# Designing a minibinder against an actinomycete response regulator

The surface covered by the binder lay on a response regulator transcription factor from Actinomycetes. It combined an exposed strand edge with neighbouring helices and loops, where nonpolar side chains were bordered by charged ones.

Target sequence: MEPSRPRRVSLVDDATAVRAAAAALLPEGAVVSAHGCVEDLLDAAPAVPFVLLEVHLRNHRQPTALHGVAAVAALTAAGYDVCLYTREERPFVLASCLAAGARGVVSKSLPLPELPEALAALADGRLVAPAPVLEILGTLRERDHLTLLTDRQRHVLGGRARGLTYAQLARALFVSSSTLRGHWRQIVEAVGPHLPDASPGDIEHALGLRPGDLLDDQGQRTGWTRSRKRASAAGVPSSARASGSAR

Starting binder sequence: GRRRFIFIIDFREGYLTITVRPSSGASEESRESLVEALLSFADELRKIKSPRADAAAEALLHLAYLIRRRSRR

Here is the predicted structure of the unmutated complex.
């Protein structure tokens, strides 16, 4: 049958070339507005059913822009339907964005002439996503969580990715080495079907949990990078975890 | 019973696409009717016990979740 009529969308992408290319390739009038960040879109409040979202929105000109899962959450809270149009390909990151409320994922590797059909599919209530992303989404749903790992597991992963020994981690987290090995086993079990034999750094990257990455909970999850490591080297007492700054 | 929706499941180039449309051309099916159909079909797909059917079931469950989420706004 004839292709669906053009859908009206807004676009969020920090790359000017992408905004120009999308406007030029989609039917006239389909792109109602285009913005460099989510904050600008929310201020403009365009009357559109859908937002095409690139989740990699931080750069030297906007280093604190909403990005990643937080960007999806902000748009869905504002009432927008969100579809990713993104260069992001890590299945765990994409699955987390779906769990946060995104309806689908369109890769920027998709040939541009196919983009109008993908948009029409999303507007008709269809879901478009890579199968591996859906498999991981099922795992997230079974855990009743937006993320694959607990806060404690993320701290253990971060420490291991920075090269801390179990003894150093045990001291910093006020737990036994046996407990930490249990946490590590749980991390490996959670990611193992999808990331066999991955190093701690590879796991951290794949989950989008490196400092400043798309699933990083800024400030609280990155305490390993500066103050915690220096405090451990200075022999901070281990009687109880310090206040919330230590997690 | 007779289904009120047609589900078209397409696997192409590593992507899964799910299309849902009314079976009789009626366009006035309720959101509740659609969610019920999505959940029911997801259960049927899970009985097949294959990776493709499981991925499709997860897609149907996700669509149902999104529809319900909007109804509670």
């Amino acid at each position: 049958m004839e292709p669906s009529r053009p859908r009206r969308v807004s676009l969020v992408d920090d790359a000017t070339a992408v905004r120009a290319a999308a406007a030029a390739l989609l039917p006239e009038g389909a792109v109602v507005s285009a913005h460099g960040c989510v904050e600008d879109l929310l201020d403009a409040a365009p009357a559109v059913p859908f937002v095409l979202l690139e989740v990699h929105l931080r750069n030297h000109r906007q280093p604190t822009a909403l990005h990643g899962v937080a960007a999806v959450a902000a748009l869905t809270a504002a009432g927008y339907d969100v579809c990713l149009y993104t260069r992001e390909e890590r299945p765990f990151v994409l699955a987390s964005c779906l769990a946060a409320g995104a309806r689908g994922v369109v890769s920027k590797s998709l040939p541009l002439p196919e983009l109008p059909e993908a948009l029409a599919a999303l507007a008709d209530g269809r879901l478009v996503a890579p199968a591996p992303v859906l498999e991981i989404l099922g795992t997230l749903r079974e855990r009743d969580h937006l993320t694959l790992l607990t806060d404690r597991q993320r701290h253990v992963l971060g420490g291991r990715a920075r090269g801390l020994t179990y003894a150093q981690l045990a001291r910093a987290l006020f737990v036994s080495s046996s407990t930490l090995r249990g946490h590590w086993r749980q991390i490996v079990e959670a990611v193992g079907p999808h990331l066999p034999d991955a190093s701690p750094g590879d796991i951290e990257h794949a989950l989008g949990l490196r400092p400043g990455d798309l699933l990083d909970d800024q400030g609280q999850r990155t305490g390993w990078t500066r103050s915690r490591k220096r405090a451990s080297a200075a022999g901070v007492p281990s009687s109880a975890r310090a206040s919330g700054s230590a997690r | 019973g007779r289904r009120r929706f047609i589900f078209i499941i397409d696997f192409r180039e590593g992507y899964l696409t799910i299309t849902v449309r009314p079976s009789s051309g009626a366009s006035e099916e309720s959101r509740e009717s659609l969610v019920e159909a999505l959940l029911s079909f997801a259960d049927e797909l899970r009985k097949i016990k294959s990776p493709r059917a499981d991925a499709a079931a997860e897609a149907l469950l996700h669509l149902a979740y999104l529809i319900r989420r909007r109804s509670r706004r």

The 73-residue minibinder laid its second strand along target Leu127 to Ala129, while its second helix ran across target Leu134 and Arg141 toward the loop around Ala102. All structures and binding effects described here were predicted by computation, and none was measured experimentally. Each design was made from, and compared with, the best one so far, called the template. Substituted residues always belong to the binder.

## Glu58 to Ser and His62 to Asp

Both positions lay on the binder's second helix. Glu58 rested on target Gly138 and formed a salt bridge with Arg141. His62 sat among target Leu98, Leu127 and Leu137 and hydrogen-bonded to the backbone of Ala102.

The pair brought a large predicted loss and was discarded. No reliable binding arrangement emerged. Placing a carboxylate among leucines was a plausible cause, although its effect could not be separated from that of Ser58.

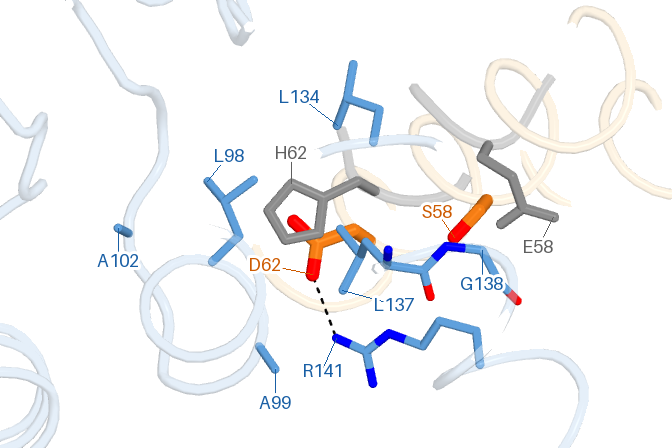
His62 to Asp and Glu58 to Ser near target Leu98, Leu137 and Arg141, with old side chains gray, new ones orange and target residues blue. In every panel, a dashed line is a polar contact in that particular model; only those that persist from model to model count as bonds in the text.

## His62 to Tyr

This time the histidine among the target's leucines was replaced alone.

Tyrosine was predicted to be very harmful, so His62 stayed. The binder again had no dependable placement. The site probably suited a compact ring able to both pack and hydrogen-bond, and tyrosine may have been too long.

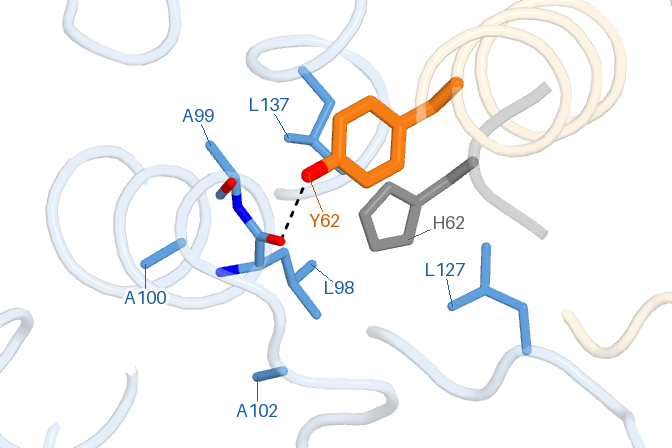
His62 to Tyr beside target Leu98, Ala102, Leu127 and Leu137.

## Tyr15 to His

Tyr15, on the binder's second strand, lay across target Val128, Ala129 and Pro130 and hydrogen-bonded to the backbone of Ser107.

The result was a predicted loss, and the template was unchanged. Histidine kept the packing but lacked the hydrogen bond, suggesting that the reach of the tyrosine hydroxyl mattered.

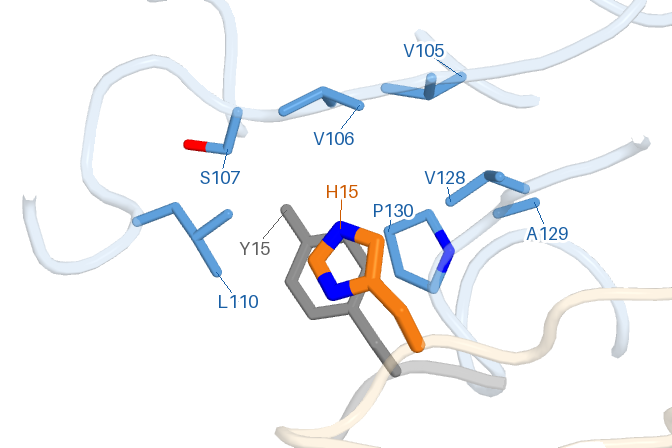
Tyr15 to His with target Ser107, Val128, Ala129 and Pro130.

## Tyr15 to Trp, Ala59 to Ile, Tyr65 to Phe and Arg70 to Gln

Besides Tyr15 and its bond to target Ser107, this design altered two helix residues: Ala59, tucked against target Leu127 and Leu134, and Tyr65, which grazed Ala99. Arg70, just past the helix, formed a salt bridge with target Asp81 near Arg103.

The set was predicted to be severely harmful and was dropped. The complex could not be modelled with confidence. Crowding at position 59 or lost polar bonds at 15 and 70 could each have contributed.

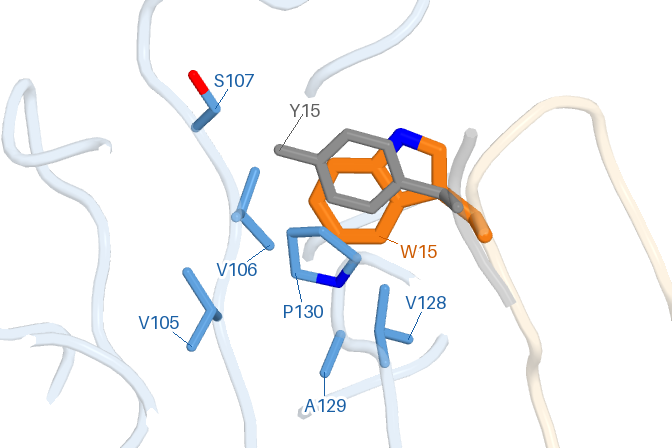
Tyr15 to Trp near target Ser107, Val128 and Pro130.

## Thr19 to Asp

Thr19, farther along the binder's second strand, leaned against target Arg126.

Aspartate was predicted to be helpful, and this design became the template. Asp19 touched the same arginine without yet forming a salt bridge. A negative charge beside a positive one was the likely benefit.

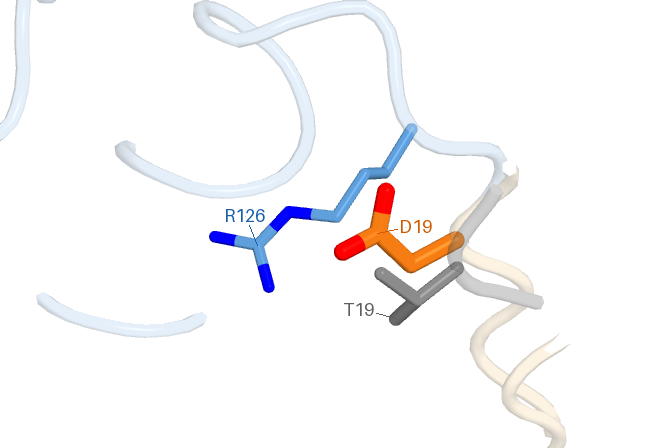
Thr19 to Asp next to target Arg126.

## Glu58 to Tyr

Glu58 paired with target Arg141 above Gly138, but also lay close to the like charge of Glu142.

The substitution was predicted to be harmless, without improving on the template, and was not kept. Tyr58 spread over target Leu134, Glu135 and Gly138 and hydrogen-bonded to Glu142, while binder Tyr65 replaced Leu61 against Arg141. These contacts apparently made up for the salt bridge.

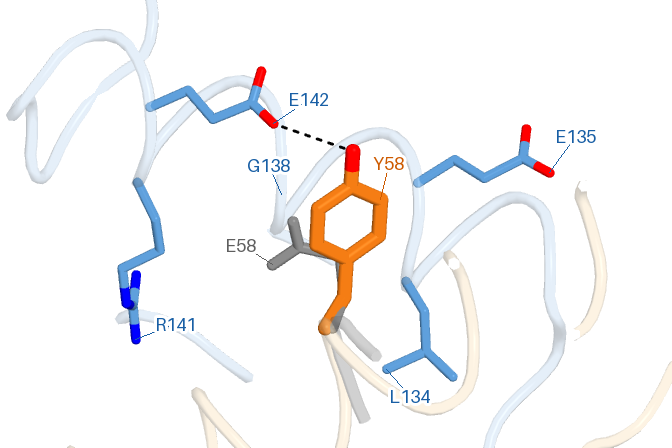
Glu58 to Tyr among target Leu134, Glu135, Gly138, Arg141 and Glu142.

## Ile18 to Asp and Glu58 to Asn

Ile18 joined the binder's strand to target Leu127 through a backbone hydrogen bond, and Glu58 supplied the bridge to Arg141.

A large predicted loss ruled out the pair, for which no convincing complex was found. Since position 58 had tolerated tyrosine, Asp18 was the stronger suspect. Aspartate favors strands less than isoleucine does and could have disturbed the pairing or the binder's fold.

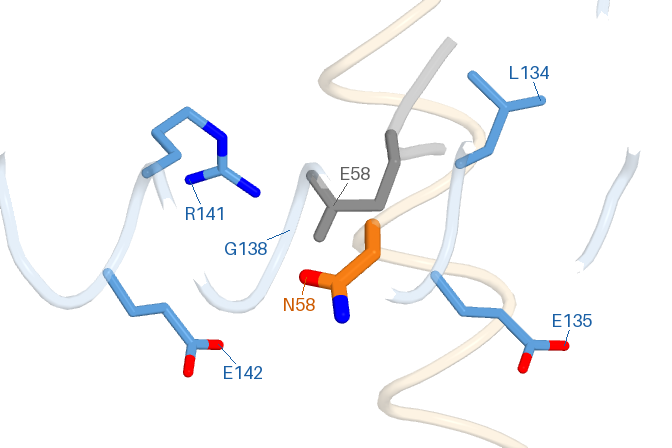
Glu58 to Asn, laid onto the template's pose, near target Gly138, Arg141 and Glu142.

## Gly14 to Val

Gly14, in the loop before the binder's second strand, made a backbone hydrogen bond with target Ala131.

Predicted binding was essentially unchanged, and the template stood. Val14 touched target Leu110 but no longer made that bond, and binder Tyr15 traded Ala129 and Pro130 for Ala118. The new packing seemed only to offset what was given up.

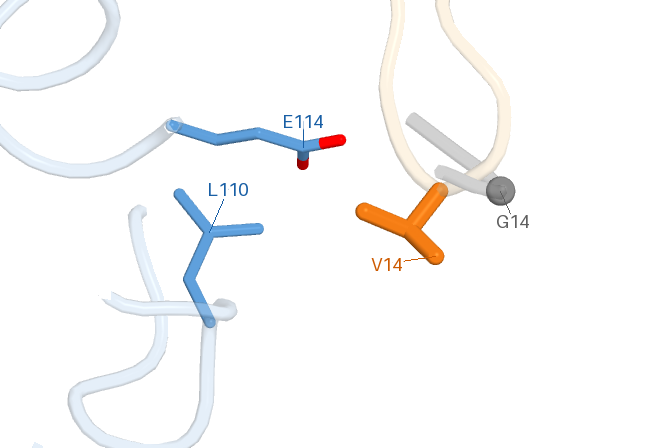
Gly14 to Val near target Leu110 and Glu114.

## Arg12 to Gln and Pro51 to Arg

Arg12, on the binder's first strand, formed a salt bridge with target Glu117. Pro51, early in the second helix, only brushed target Glu135.

Together they gave a predicted gain and were carried forward. Gln12 made no lasting contact, but Arg51 formed a salt bridge with Glu135. Binder Asp19 now bridged to target Arg126 too, although binder Arg21 came near that arginine and His62 lost contact with Leu127. Better charge pairing may have been responsible, but neither substitution was tested alone.

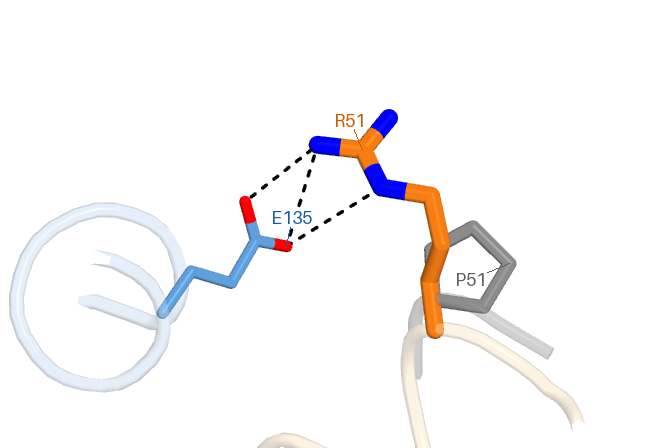
Pro51 to Arg beside target Glu135.

## Arg46 to Trp, Glu58 to Gln, Arg69 to Glu and Arg73 to Met

Arg46, on the binder's first helix, lay near target Arg141, the partner of Glu58. Arg69 hydrogen-bonded to target Thr76 and the Ala100 backbone, and the terminal Arg73 to the Thr76 backbone.

This combination was predicted to be harmful and was set aside. Gln58 still hydrogen-bonded to Arg141, but Trp46 and Glu69 had no steady partners and Met73 only skimmed the target. Binder His62 gained contacts with Leu127 and Arg141 while losing a bond to the Leu98 backbone. Losing the bonds of the two terminal-region arginines may have outweighed any relief of repulsion at position 46.

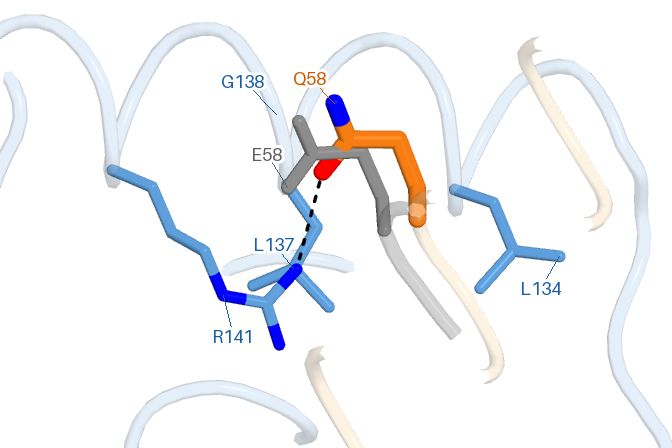
Glu58 to Gln with target Leu134, Leu137, Gly138 and Arg141.

## Glu13 to Arg, Gly14 to Asp, Leu39 to Arg and Ala55 to Val

Neither Glu13 in the loop nor Leu39 on the first helix had a steady target contact. Gly14 bonded to the backbone of target Ala131, and Ala55, on the second helix, lightly touched Ala131 and Leu134.

The predicted gain made this design the new template. Arg13 formed a salt bridge with target Glu114, and Asp14 kept the backbone bond while touching Pro132. Val55 settled against Ala131, Leu134 and Glu135, whereas Arg39 made no lasting contact. Both the charge pair and the fuller packing could have helped, despite binder Asp19 now lying near target Asp124.

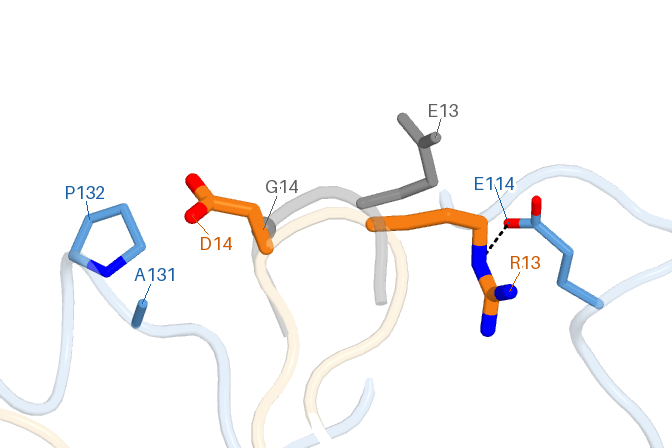
Gly14 to Asp and Glu13 to Arg near target Glu114, Ala131 and Pro132.

## Ala59 to Ile and Leu66 to Glu

Ala59 fitted against target Leu127 and Leu134. Leu66, two helical turns later, covered Gly101 and Arg103.

The predicted loss was large, and neither substitution was retained. There was no trustworthy model of the complex. Isoleucine may have overfilled the space at 59, or glutamate may have been a poor replacement for nonpolar packing at 66, even near an arginine.

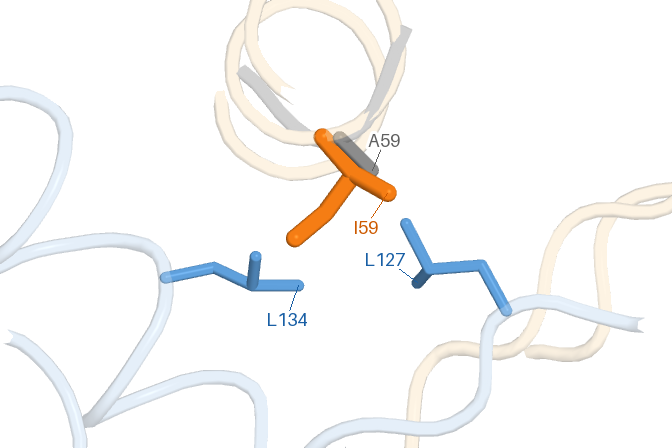
Ala59 to Ile, laid onto the template's pose, against target Leu127 and Leu134.

## Tyr15 to Trp, Ile18 to Gln, Ala59 to Ile and Arg69 to Val

Tyr15 bonded to target Ser107 and now also touched Leu110. Ile18 paired with the Leu127 backbone, Ala59 met Leu127 and Leu134, and Arg69 bonded to the backbones of Ala99 and Ala100.

These substitutions were predicted to be strongly harmful and were rejected. The binder's position was again uncertain. Every design containing Ile59 had fared this way, consistent with a tight space, but each had carried other changes.

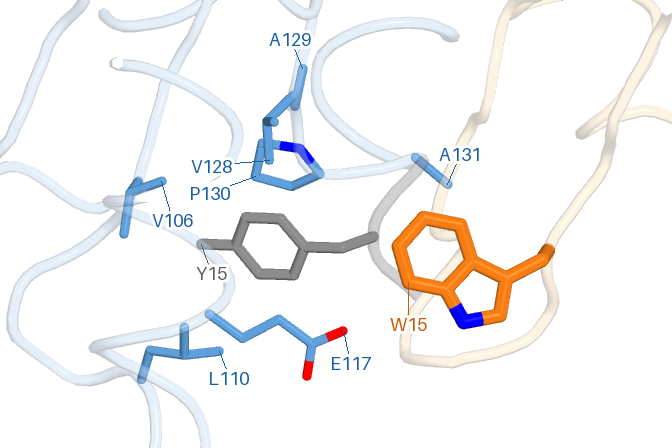
Tyr15 to Trp, laid onto the template's pose, near target Leu110, Val128 and Pro130.

## Leu66 to Val

Leu66 lay over the target loop at Gly101 and Arg103.

Valine was predicted to be harmless but offered no advantage, so leucine remained. Val66 touched Arg103 alone, suggesting that full coverage of this loop was unnecessary.

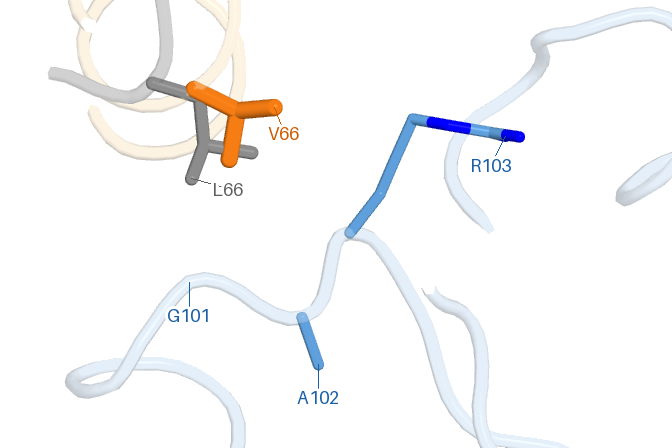
Leu66 to Val beside target Gly101, Ala102 and Arg103.

## Arg51 to Asn, Glu58 to Ala, Tyr65 to Lys and Leu66 to Ile

Along the second helix, Arg51 and Glu58 formed salt bridges with target Glu135 and Arg141, respectively. Tyr65 bonded to the Ala99 backbone, and Leu66 covered Gly101 and Arg103.

There was neither a predicted gain nor a predicted loss, and the template was retained. Asn51 hydrogen-bonded to Glu135, Ala58 made only light contact, and Ile66 touched Gly101. Lys65 lay against Arg141 despite their like charges, while binder His62 gained a hydrogen bond to that arginine. Both salt bridges thus appeared dispensable in this combination.

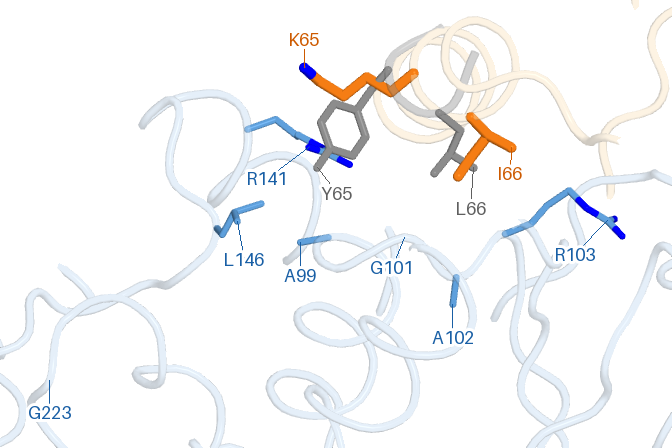
Leu66 to Ile and Tyr65 to Lys with target Ala99, Gly101, Arg103 and Arg141.

## Leu16 to Val and Glu58 to Leu

Leu16, on the second strand, bonded to the backbone of target Ala129 and rested on Leu134. Glu58 bridged to Arg141.

The pair was predicted to be harmless and was not adopted. Val16 preserved both contacts, as might be expected of a nonpolar residue that favors strands. Leu58 lay against target Glu135, and binder Tyr65 again replaced Leu61 at Arg141.

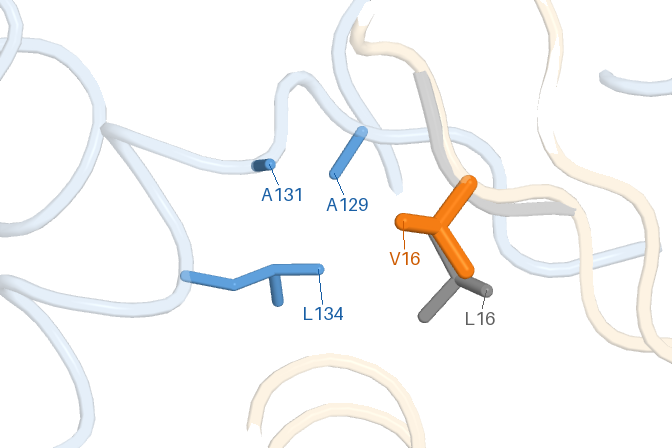
Leu16 to Val near target Ala129, Ala131 and Leu134.

## Leu16 to Lys and Glu58 to Arg

The same two positions were changed, one facing target Leu134 and the other paired with Arg141.

Here the prediction was a large loss, leaving the template in place. No credible bound arrangement was obtained. Lysine probably put a charge into nonpolar packing, and Arg58 could have repelled Arg141, but their effects were not separated.

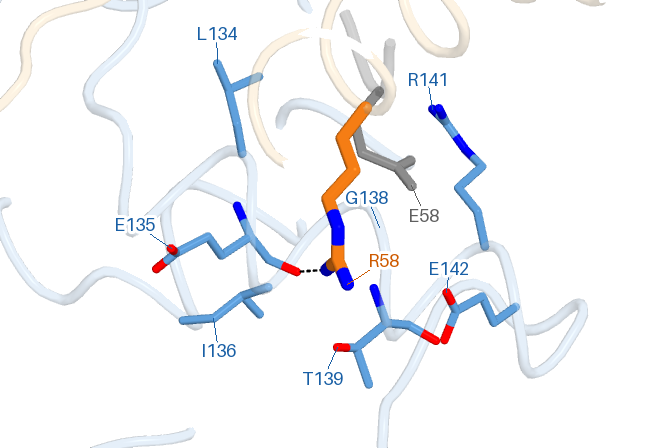
Glu58 to Arg near target Glu135, Gly138, Arg141 and Glu142.

## Leu16 to Met and Arg51 to Ile

Leu16 contacted target Ala129 and Leu134, while Arg51 paired with Glu135.

This design was predicted to be very harmful and was not kept. Met16 retained both contacts, Ile51 scarcely reached Glu135, and binder Phe11 newly touched Ala131. The contacts did not explain so large a loss, since earlier designs had managed without the salt bridge at 51.

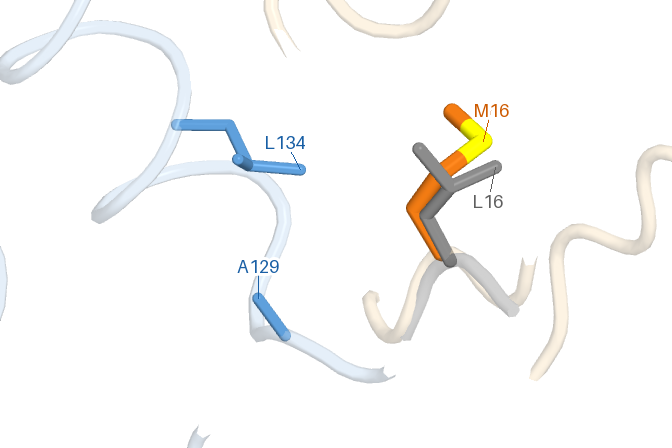
Leu16 to Met with target Ala129 and Leu134.

## The resulting binder

The best design was the template established by Glu13 to Arg, Gly14 to Asp, Leu39 to Arg and Ala55 to Val. It also carried Thr19 to Asp, Arg12 to Gln and Pro51 to Arg. Its interface was modelled with confidence, and its predicted gain over the start was large.

Final binder sequence: GRRRFIFIIDFQRDYLTIDVRPSSGASEESRESLVEALRSFADELRKIKSRRADVAAEALLHLAYLIRRRSRR

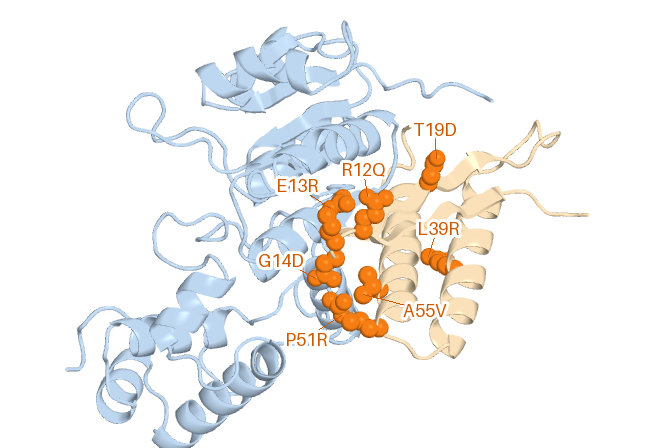
The whole final complex, with the target pale blue, the binder pale orange and side chains that differ from the start as orange spheres.

## What the predictions favored at this surface

The predictions favored a strand and a helix acting together. Binder positions 14, 16 and 18 made backbone bonds to target Ala131, Ala129 and Leu127. The favored side chains were tyrosine at 15, reaching Ser107, leucine or valine at 16, and isoleucine at 18. On the helix, His62 suited the leucine-lined site, Ala59 fitted a seemingly tight space, and Val55 added packing beside Leu134.

Around this core, the better designs matched the target's charges: Asp19 faced Arg126, Arg13 faced Glu114 and Arg51 faced Glu135, although only Asp19 was tested alone. Arg69 appeared worth keeping for its bonds to the target backbone. Position 58 accepted varied side chains, and position 66 accepted leucine, valine or isoleucine.

The clearest substitutions to avoid were tyrosine at 62 and histidine at 15. On evidence from combined changes only, the predictions also argued against isoleucine at 59, tryptophan at 15, lysine or methionine at 16, polar residues at 18, and acidic residues at 62 or 66.